A phenylalanine in a surface loop of this phosphopantetheine-binding protein from Pseudomonadota meets the starting nanobody in two ways: it offers an aromatic ring for packing and a backbone for hydrogen bonding. Every structure and outcome described here is a computational prediction, not a measurement.

Target sequence: MNETVLLRCIGKTAPYISSFSLDDRFVDLDFDSLRFIQLIVQLEHALGVEFDDEKLNPTSFERIGDLLAYLETLTPSAASAPEKNSLGQDQ

Starting nanobody: QVQLVESGGGLVQSGDSLRLSCTASGRSGSMEDTGWYRQAPGKRRELVADILSNGIKIYADSVKGRFTISRDNTKDTVYLQMNSLKPEDTAVYYCNAEMEGEEDDYWGKGTQVTVSS

Structure prediction before any mutation:
């Protein structure tokens, strides 16, 4: 699920944050340009996608949830989560 | 193989508290990123809380301030303390964990939490 991947990548990229949620704004979490690029690289790797060049800036997304919505346009999680998806999969 | 086992669910009244536990078995002390998800009837499974291997905690907005996730690495156990429960918290709660050295995650079978008004 893109949400799980996103949130875990954020926590690993910004270890100074003790807790956060989708409604948090990147500016309130002190994401600078370098940290945001590091996040994008981790997401591109984890999800197998490439961001558009104009989206490589923290000002492109106000809240964490806005970034999630963009990721859904790049790799719709519904296709990766049929009835038991990566979050509910049984082997 | 690794098995995730949830416990601590039950039927309670609005305002009550419950504590859920998720334990890994079958491998020694290697739960990394671990979290709780829930699914109410007719709804999609949603994140409740997640605790990363570096200790960062992530919460859904709907539970922030009421629920607390914590970890005991010596027991390979993750807890979810649920305070001030509401009927809308009624769901099956699932544990999800990434195990050390593995890219895929594991799911538990779930534990029912029912909050009556």
């Amino acid at each position: 699920m893109n949400e799980t991947v996103l949130l875990r990548c954020i926590g690993k990229t910004a270890p100074y944050i003790s807790s956060f949620s989708l409604d948090d704004r990147f500016v309130d979490l002190d994401f600078d340009s370098l940290r945001f690029i590091q996040l994008i690289v981790q997401l591109e790797h984890a999800l197998g996608v490439e961001f558009d060049d104009e989206k490589l800036n923290p000002t492109s997304f106000e809240r964490i949830g806005d970034l999630l919505a963009y990721l859904e346009t790049l790799t719709p999680s519904a296709a990766s989560a049929p009835e038991k998806n990566s979050l509910g999969q049984d082997q | 193989q690794v098995q995730l086992v949830e416990s601590g669910g039950g039927l309670v009244q609005s305002g009550d508290s419950l504590r859920l536990s998720c334990t890994a078995s079958g491998r020694s002390g290697s739960m990394e990123d671990t979290g709780w998800y829930r699914q109410a009837p007719g709804k999609r499974r949603e994140l409740v809380a997640d605790i990363l291997s570096n200790g960062i905690k992530i919460y859904a907005d709907s539970v922030k301030g009421r629920f607390t996730i914590s970890r005991d690495n010596t027991k390979d156990t993750v807890y979810l303390q649920m305070n001030s429960l509401k009927p809308e918290d009624t769901a099956v709660y699932y544990c999800n964990a990434e195990m050390e050295g593995e890219e895929d995650d594991y799911w538990g079978k779930g534990t029912q939490v029912t909050v009556s008004s």

Residues are numbered sequentially along each chain, without an antibody numbering scheme. The phenylalanine is the target's F20. Binder K57 and Y59, in CDR2, pair backbone to backbone with its loop, while I56 and I58 rest against it. On the adjoining target helix, R8 forms salt bridges with binder D50 and E98, and K12 forms one with binder D33.

## Trial 1: S53D/I56V

S53D/I56V, in CDR2, is predicted to strengthen binding and becomes the best design so far. S53 has no lasting contact, whereas D53 just grazes target K12, bringing a negative charge near a positive one. V56 keeps the packing against target G11, P15 and F20 but loses I17. Either the charge or the trimmer side chain could account for the gain.

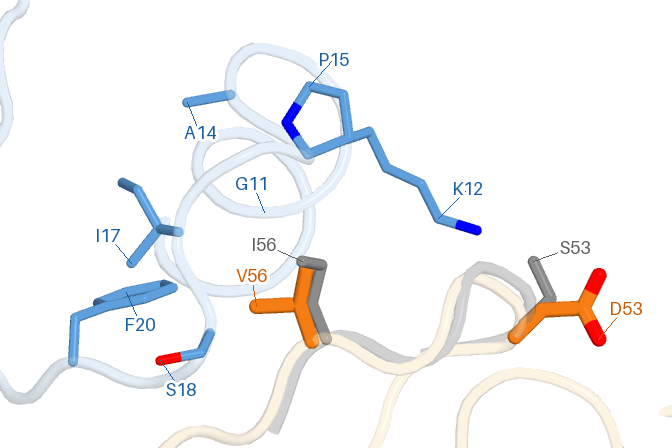
I56V and S53D near target G11, K12, P15 and F20, with old side chains in gray, new ones in orange and target residues in blue. Only one of the repeated predictions is pictured each time, with dashes for its possible hydrogen bonds; the discussion ignores those that don't recur across predictions.

## Trial 2: L52Y/K57H

The CDR2 pair L52Y/K57H is strongly disfavored by the calculation. No reliable binding arrangement emerges. L52 normally lies against target R8 and G11, where a tyrosine ring may be too bulky, although the histidine could also disturb the backbone pairing of position 57 with target S18 and F20.

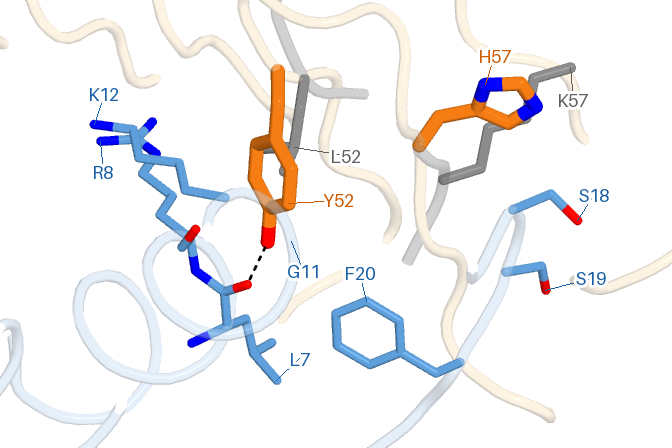
L52Y and K57H with target R8, G11, S18 and F20.

## Trial 3: S28T/K57T

S28T/K57T leaves the score essentially unchanged and is not kept. Position 28, in CDR1, has no stable target contact with either side chain. T57 preserves the backbone pairing with target S18 and F20 and adds hydrogen bonds to S18 and S19. These bring no evident benefit, perhaps because they merely replace bonds to water.

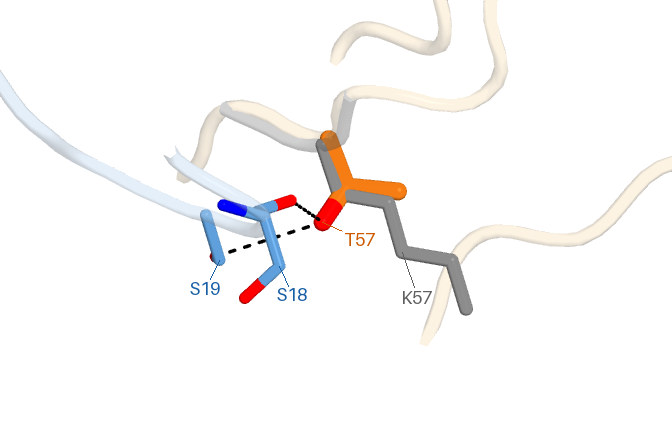
K57T beside target S18 and S19.

## Trial 4: E32L/T34V

E32L/T34V, in CDR1, is predicted to stabilize the complex, and both mutations are carried forward. Position 32 stays clear of the target, and V34 only brushes target R8, as T34 does.

Elsewhere, binder K57 gains packing against target S19, and D61 a hydrogen bond to the backbone of target D23. Binder D33 and Y37 lose their packing on R8 and T4, respectively, and N96 loses its hydrogen bond to R8. These contacts do not clearly explain the gain; the nonpolar replacements may act through the shape of CDR1.

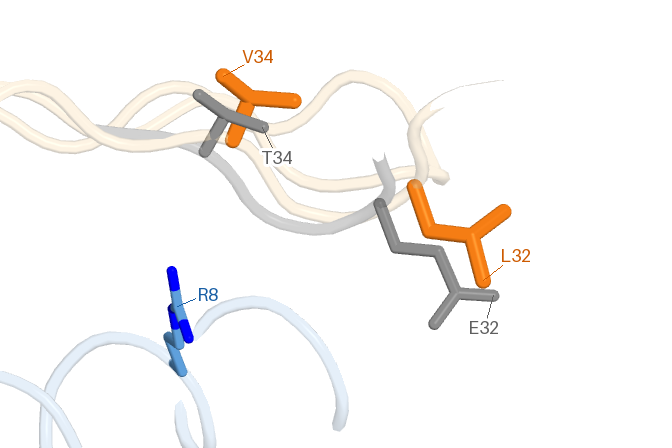
T34V and E32L, shown with target R8.

## Trial 5: D50G/L52F

With D50G/L52F in CDR2, the design is far inferior by the score. The model finds no dependable placement for it. Glycine removes the carboxylate that pairs with target R8, while phenylalanine puts a ring where L52 fits against R8 and G11. Lost charge pairing and crowding are both plausible causes.

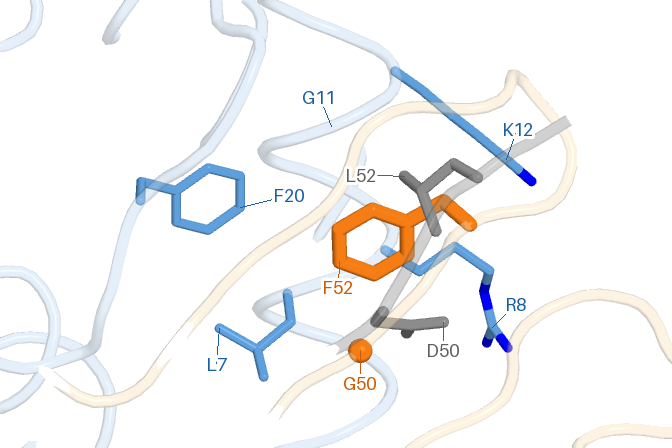
L52F and D50G near target L7, R8 and G11.

## Trial 6: V56M

V56M alone is predicted to weaken binding sharply. The valine nestles against target G11, P15 and F20, but with methionine the docking becomes uncertain. Since isoleucine also fits here, shape probably matters more than size. Valine and isoleucine branch close to the backbone and favor extended strands, whereas methionine is long and flexible.

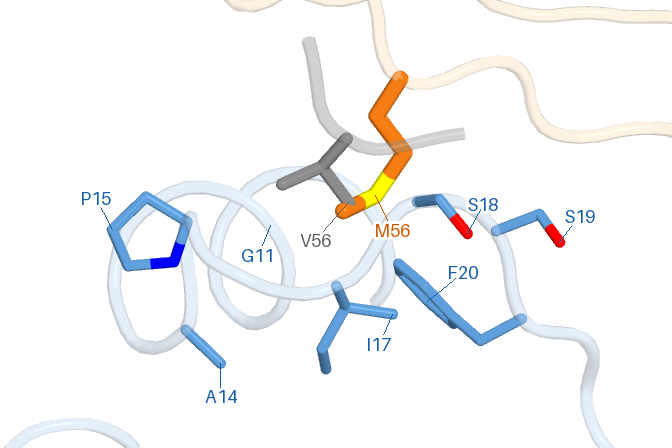
V56M among target G11, P15, I17 and F20.

## Trial 7: I58T/Y59N

The calculation heavily disfavors I58T/Y59N, in CDR2. It yields no trustworthy complex. Threonine places a hydroxyl where I58 meets the nonpolar target residues L7 and F20. Asparagine could in principle keep the backbone bond to F20, but it lacks the ring of Y59, which lies against target S19. Either loss of hydrophobic surface may be responsible.

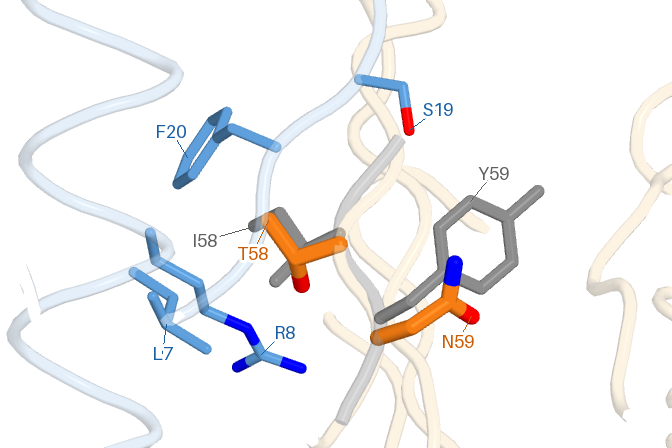
I58T and Y59N facing target L7, S19 and F20.

## Trial 8: D33N/L52P

D33N/L52P is predicted to destabilize the complex severely. The binder's position can no longer be assigned with confidence. Asparagine in CDR1 lacks the charge needed for the salt bridge to target K12. Proline replaces the leucine that covers target R8 and G11, and it may also distort the CDR2 backbone.

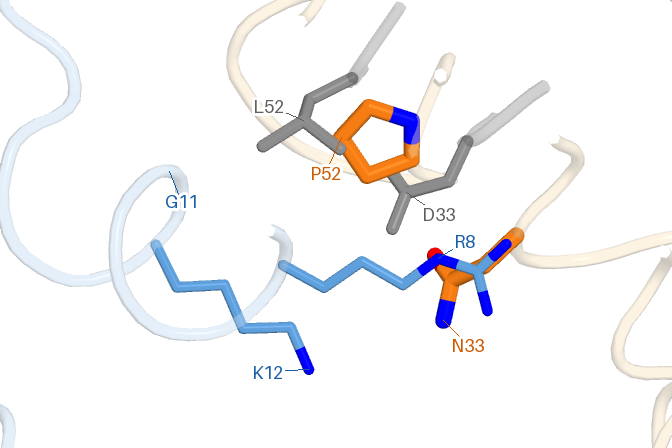
L52P and D33N with target R8, G11 and K12.

## Trial 9: V56Q/I58V

V56Q/I58V is much inferior to the best design so far by the score. Q56 keeps target G11 and P15, trades F20 for I17, and hydrogen-bonds to the backbone of A14 and I17. V58 still touches target L7 and F20, though with a smaller side chain.

Binder D33, Y37 and L47 gain packing along the target helix, but N54 loses its hydrogen bond to the G11 backbone, and K57 and Y59 stop packing against S19. The new polar bonds apparently cannot make up for a looser fit around F20.

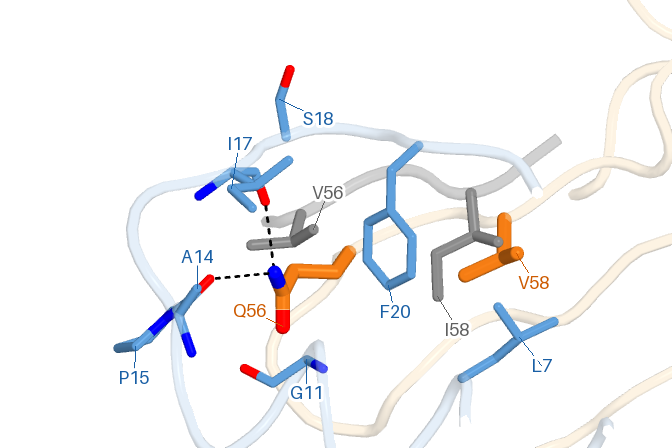
V56Q and I58V with target L7, A14, I17 and F20.

## Trial 10: S30P/D104P

S30P/D104P makes no appreciable difference to predicted binding and is set aside. Neither position 30 in CDR1 nor position 104 in CDR3 engages the target steadily, before or after mutation. Proline restricts the backbone, but these loop positions seem to tolerate it without benefiting.

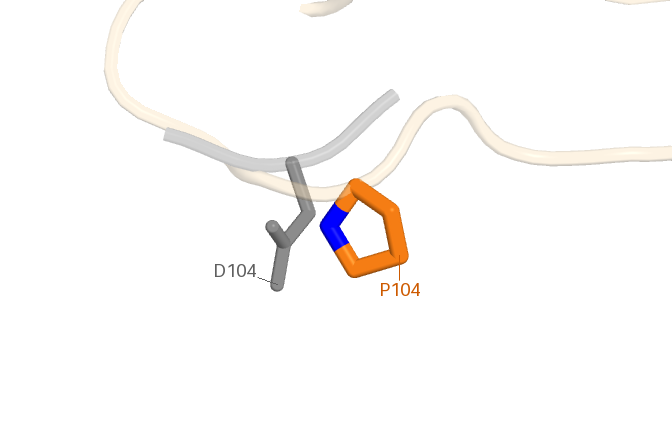
D104P, with no target residue close enough to be drawn.

## Trial 11: I58F

I58F is predicted to strengthen binding greatly and gives the new best design so far. F58 retains the isoleucine's contacts with target L7 and F20 and extends to S21 and L22. A broad, flat ring probably covers this largely nonpolar patch between helix and loop more completely.

Packing also appears between binder D33 and target R8, L47 and target E3, and V56 and target I17. Binder D61 and K64 give up hydrogen bonds to target S21, an apparently affordable loss. Because the mutation comes alone, the gain can be assigned to it.

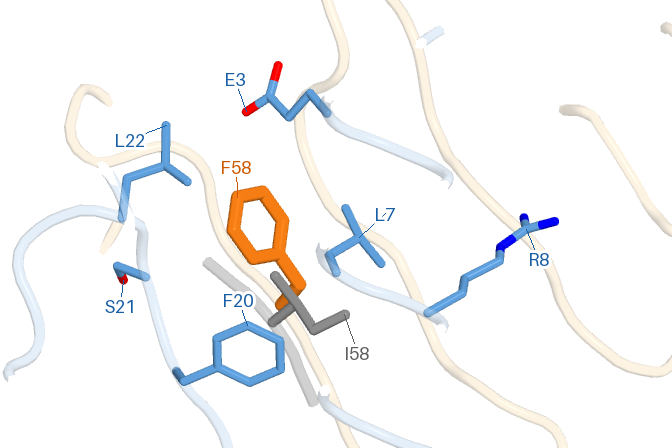
I58F against target L7, F20, S21 and L22.

## Trial 12: F58L

F58L is markedly disfavored by the calculation. Leucine touches target L7, R8 and F20 but no longer reaches S21 or L22, and the binder shifts on the target. Binder D61 picks up contacts with S21 and L22, while the Y59 backbone loses its hydrogen bond to S21. Hydrophobicity alone thus seems unable to replace the reach of the ring.

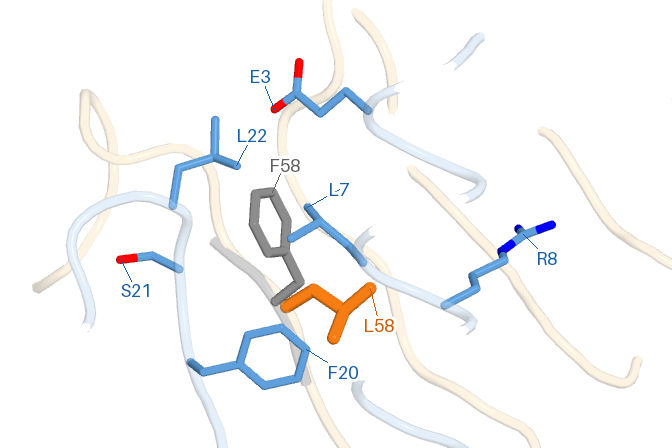
F58L with target L7, R8, F20, S21 and L22.

## Trial 13: N54V/F58R

For N54V/F58R, in CDR2, predicted binding is far weaker. No convincing arrangement is found. Valine lacks the amide with which N54 can hydrogen-bond to the backbone of target G11. Arginine brings a positive charge to the nonpolar patch at target L7 and F20, near the similarly charged R8. Both changes could contribute.

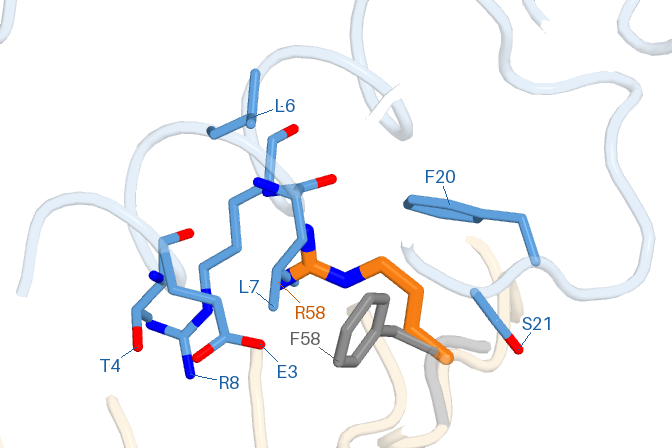
F58R near target L7, R8 and F20, with the variant laid onto the earlier design's pose.

## Trial 14: F58L/N96G

F58L/N96G is predicted to leave the complex much less stable. L58 contacts only target L7 and F20, and position 96 in CDR3 skims target R8 with either residue. Binder D50 gains packing on R8, and D61 and K64 regain hydrogen bonds to S21, but the Y59 backbone bond to S21 is lost. As F58L alone fares similarly, the missing ring is probably explanation enough.

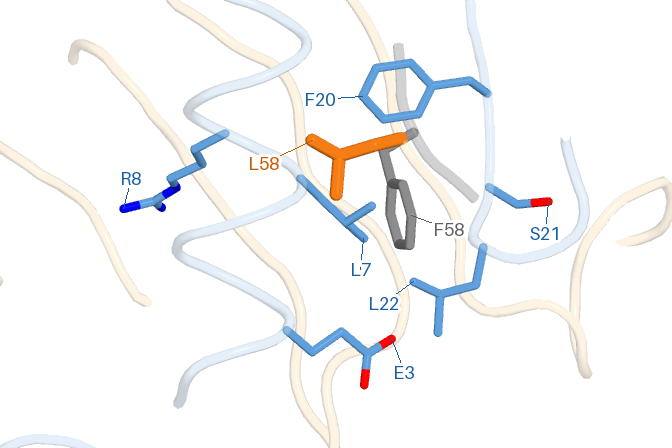
F58L beside target L7, F20, S21 and L22.

## Trial 15: L52E/F58I

By the score, L52E/F58I is greatly inferior. Its binding mode is unresolved. Isoleucine undoes the favorable ring substitution, yet earlier designs dock with I58, so suspicion also falls on E52. Although glutamate might pair with target R8, it replaces a nonpolar contact at G11 and crowds another acid among binder D33, D50 and D53.

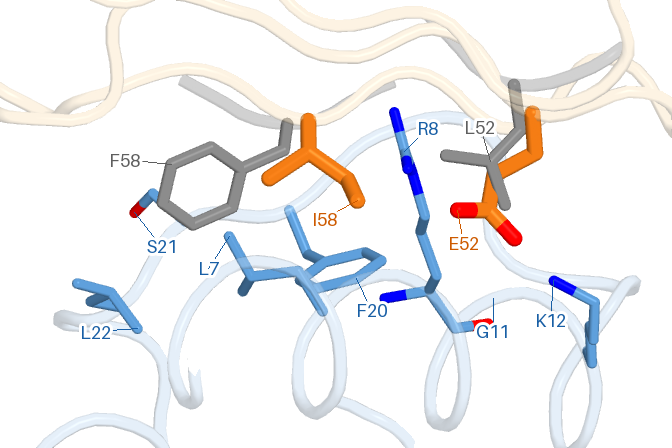
L52E and F58I with target L7, R8, G11 and F20.

## Trial 16: F58K

F58K is strongly disfavored by the calculation. The model cannot place this variant with any assurance. Lysine removes the ring that spans target L7, F20, S21 and L22, and its charge would probably be costly to bury there.

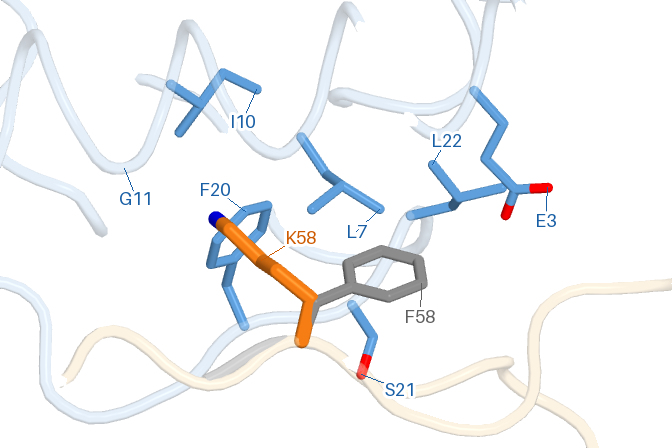
F58K near target L7, F20 and L22, with the variant laid onto the earlier design's pose.

## What the target asks of a binder

The best design overall comes from trial 11 and carries E32L/T34V/S53D/I56V/I58F. It is far superior to the starting nanobody by the score, and its interface is predicted with confidence.

Final sequence: QVQLVESGGGLVQSGDSLRLSCTASGRSGSMLDVGWYRQAPGKRRELVADILDNGVKFYADSVKGRFTISRDNTKDTVYLQMNSLKPEDTAVYYCNAEMEGEEDDYWGKGTQVTVSS

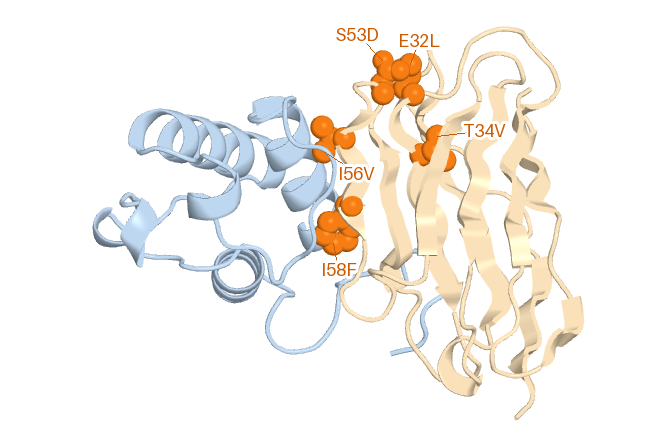
The whole final complex, with the target in pale blue, the binder in pale orange and side chains that differ from the start as orange spheres.

The predictions favor an interface centered on CDR2. The clearest preference is for phenylalanine at binder position 58, covering target L7, F20, S21 and L22; aliphatic residues are inferior, and positive charge is best avoided. Position 56 suits a branched, nonpolar residue such as valine against target G11, P15, I17 and F20. Positions 57 and 59 supply backbone pairing with the target loop, and extra hydrogen bonds from 57 bring no evident reward.

Along the target helix, the favored designs keep binder L52 against R8 and G11, N54 bonded to the G11 backbone, and the acids D50 and D33 paired with R8 and K12. Every variant that alters these is strongly disfavored, though none tests one alone. L32/V34 is favored as a pair, and D53 together with V56. Above all, the predictions favor close nonpolar packing around target F20 and warn against trading it for polar contacts.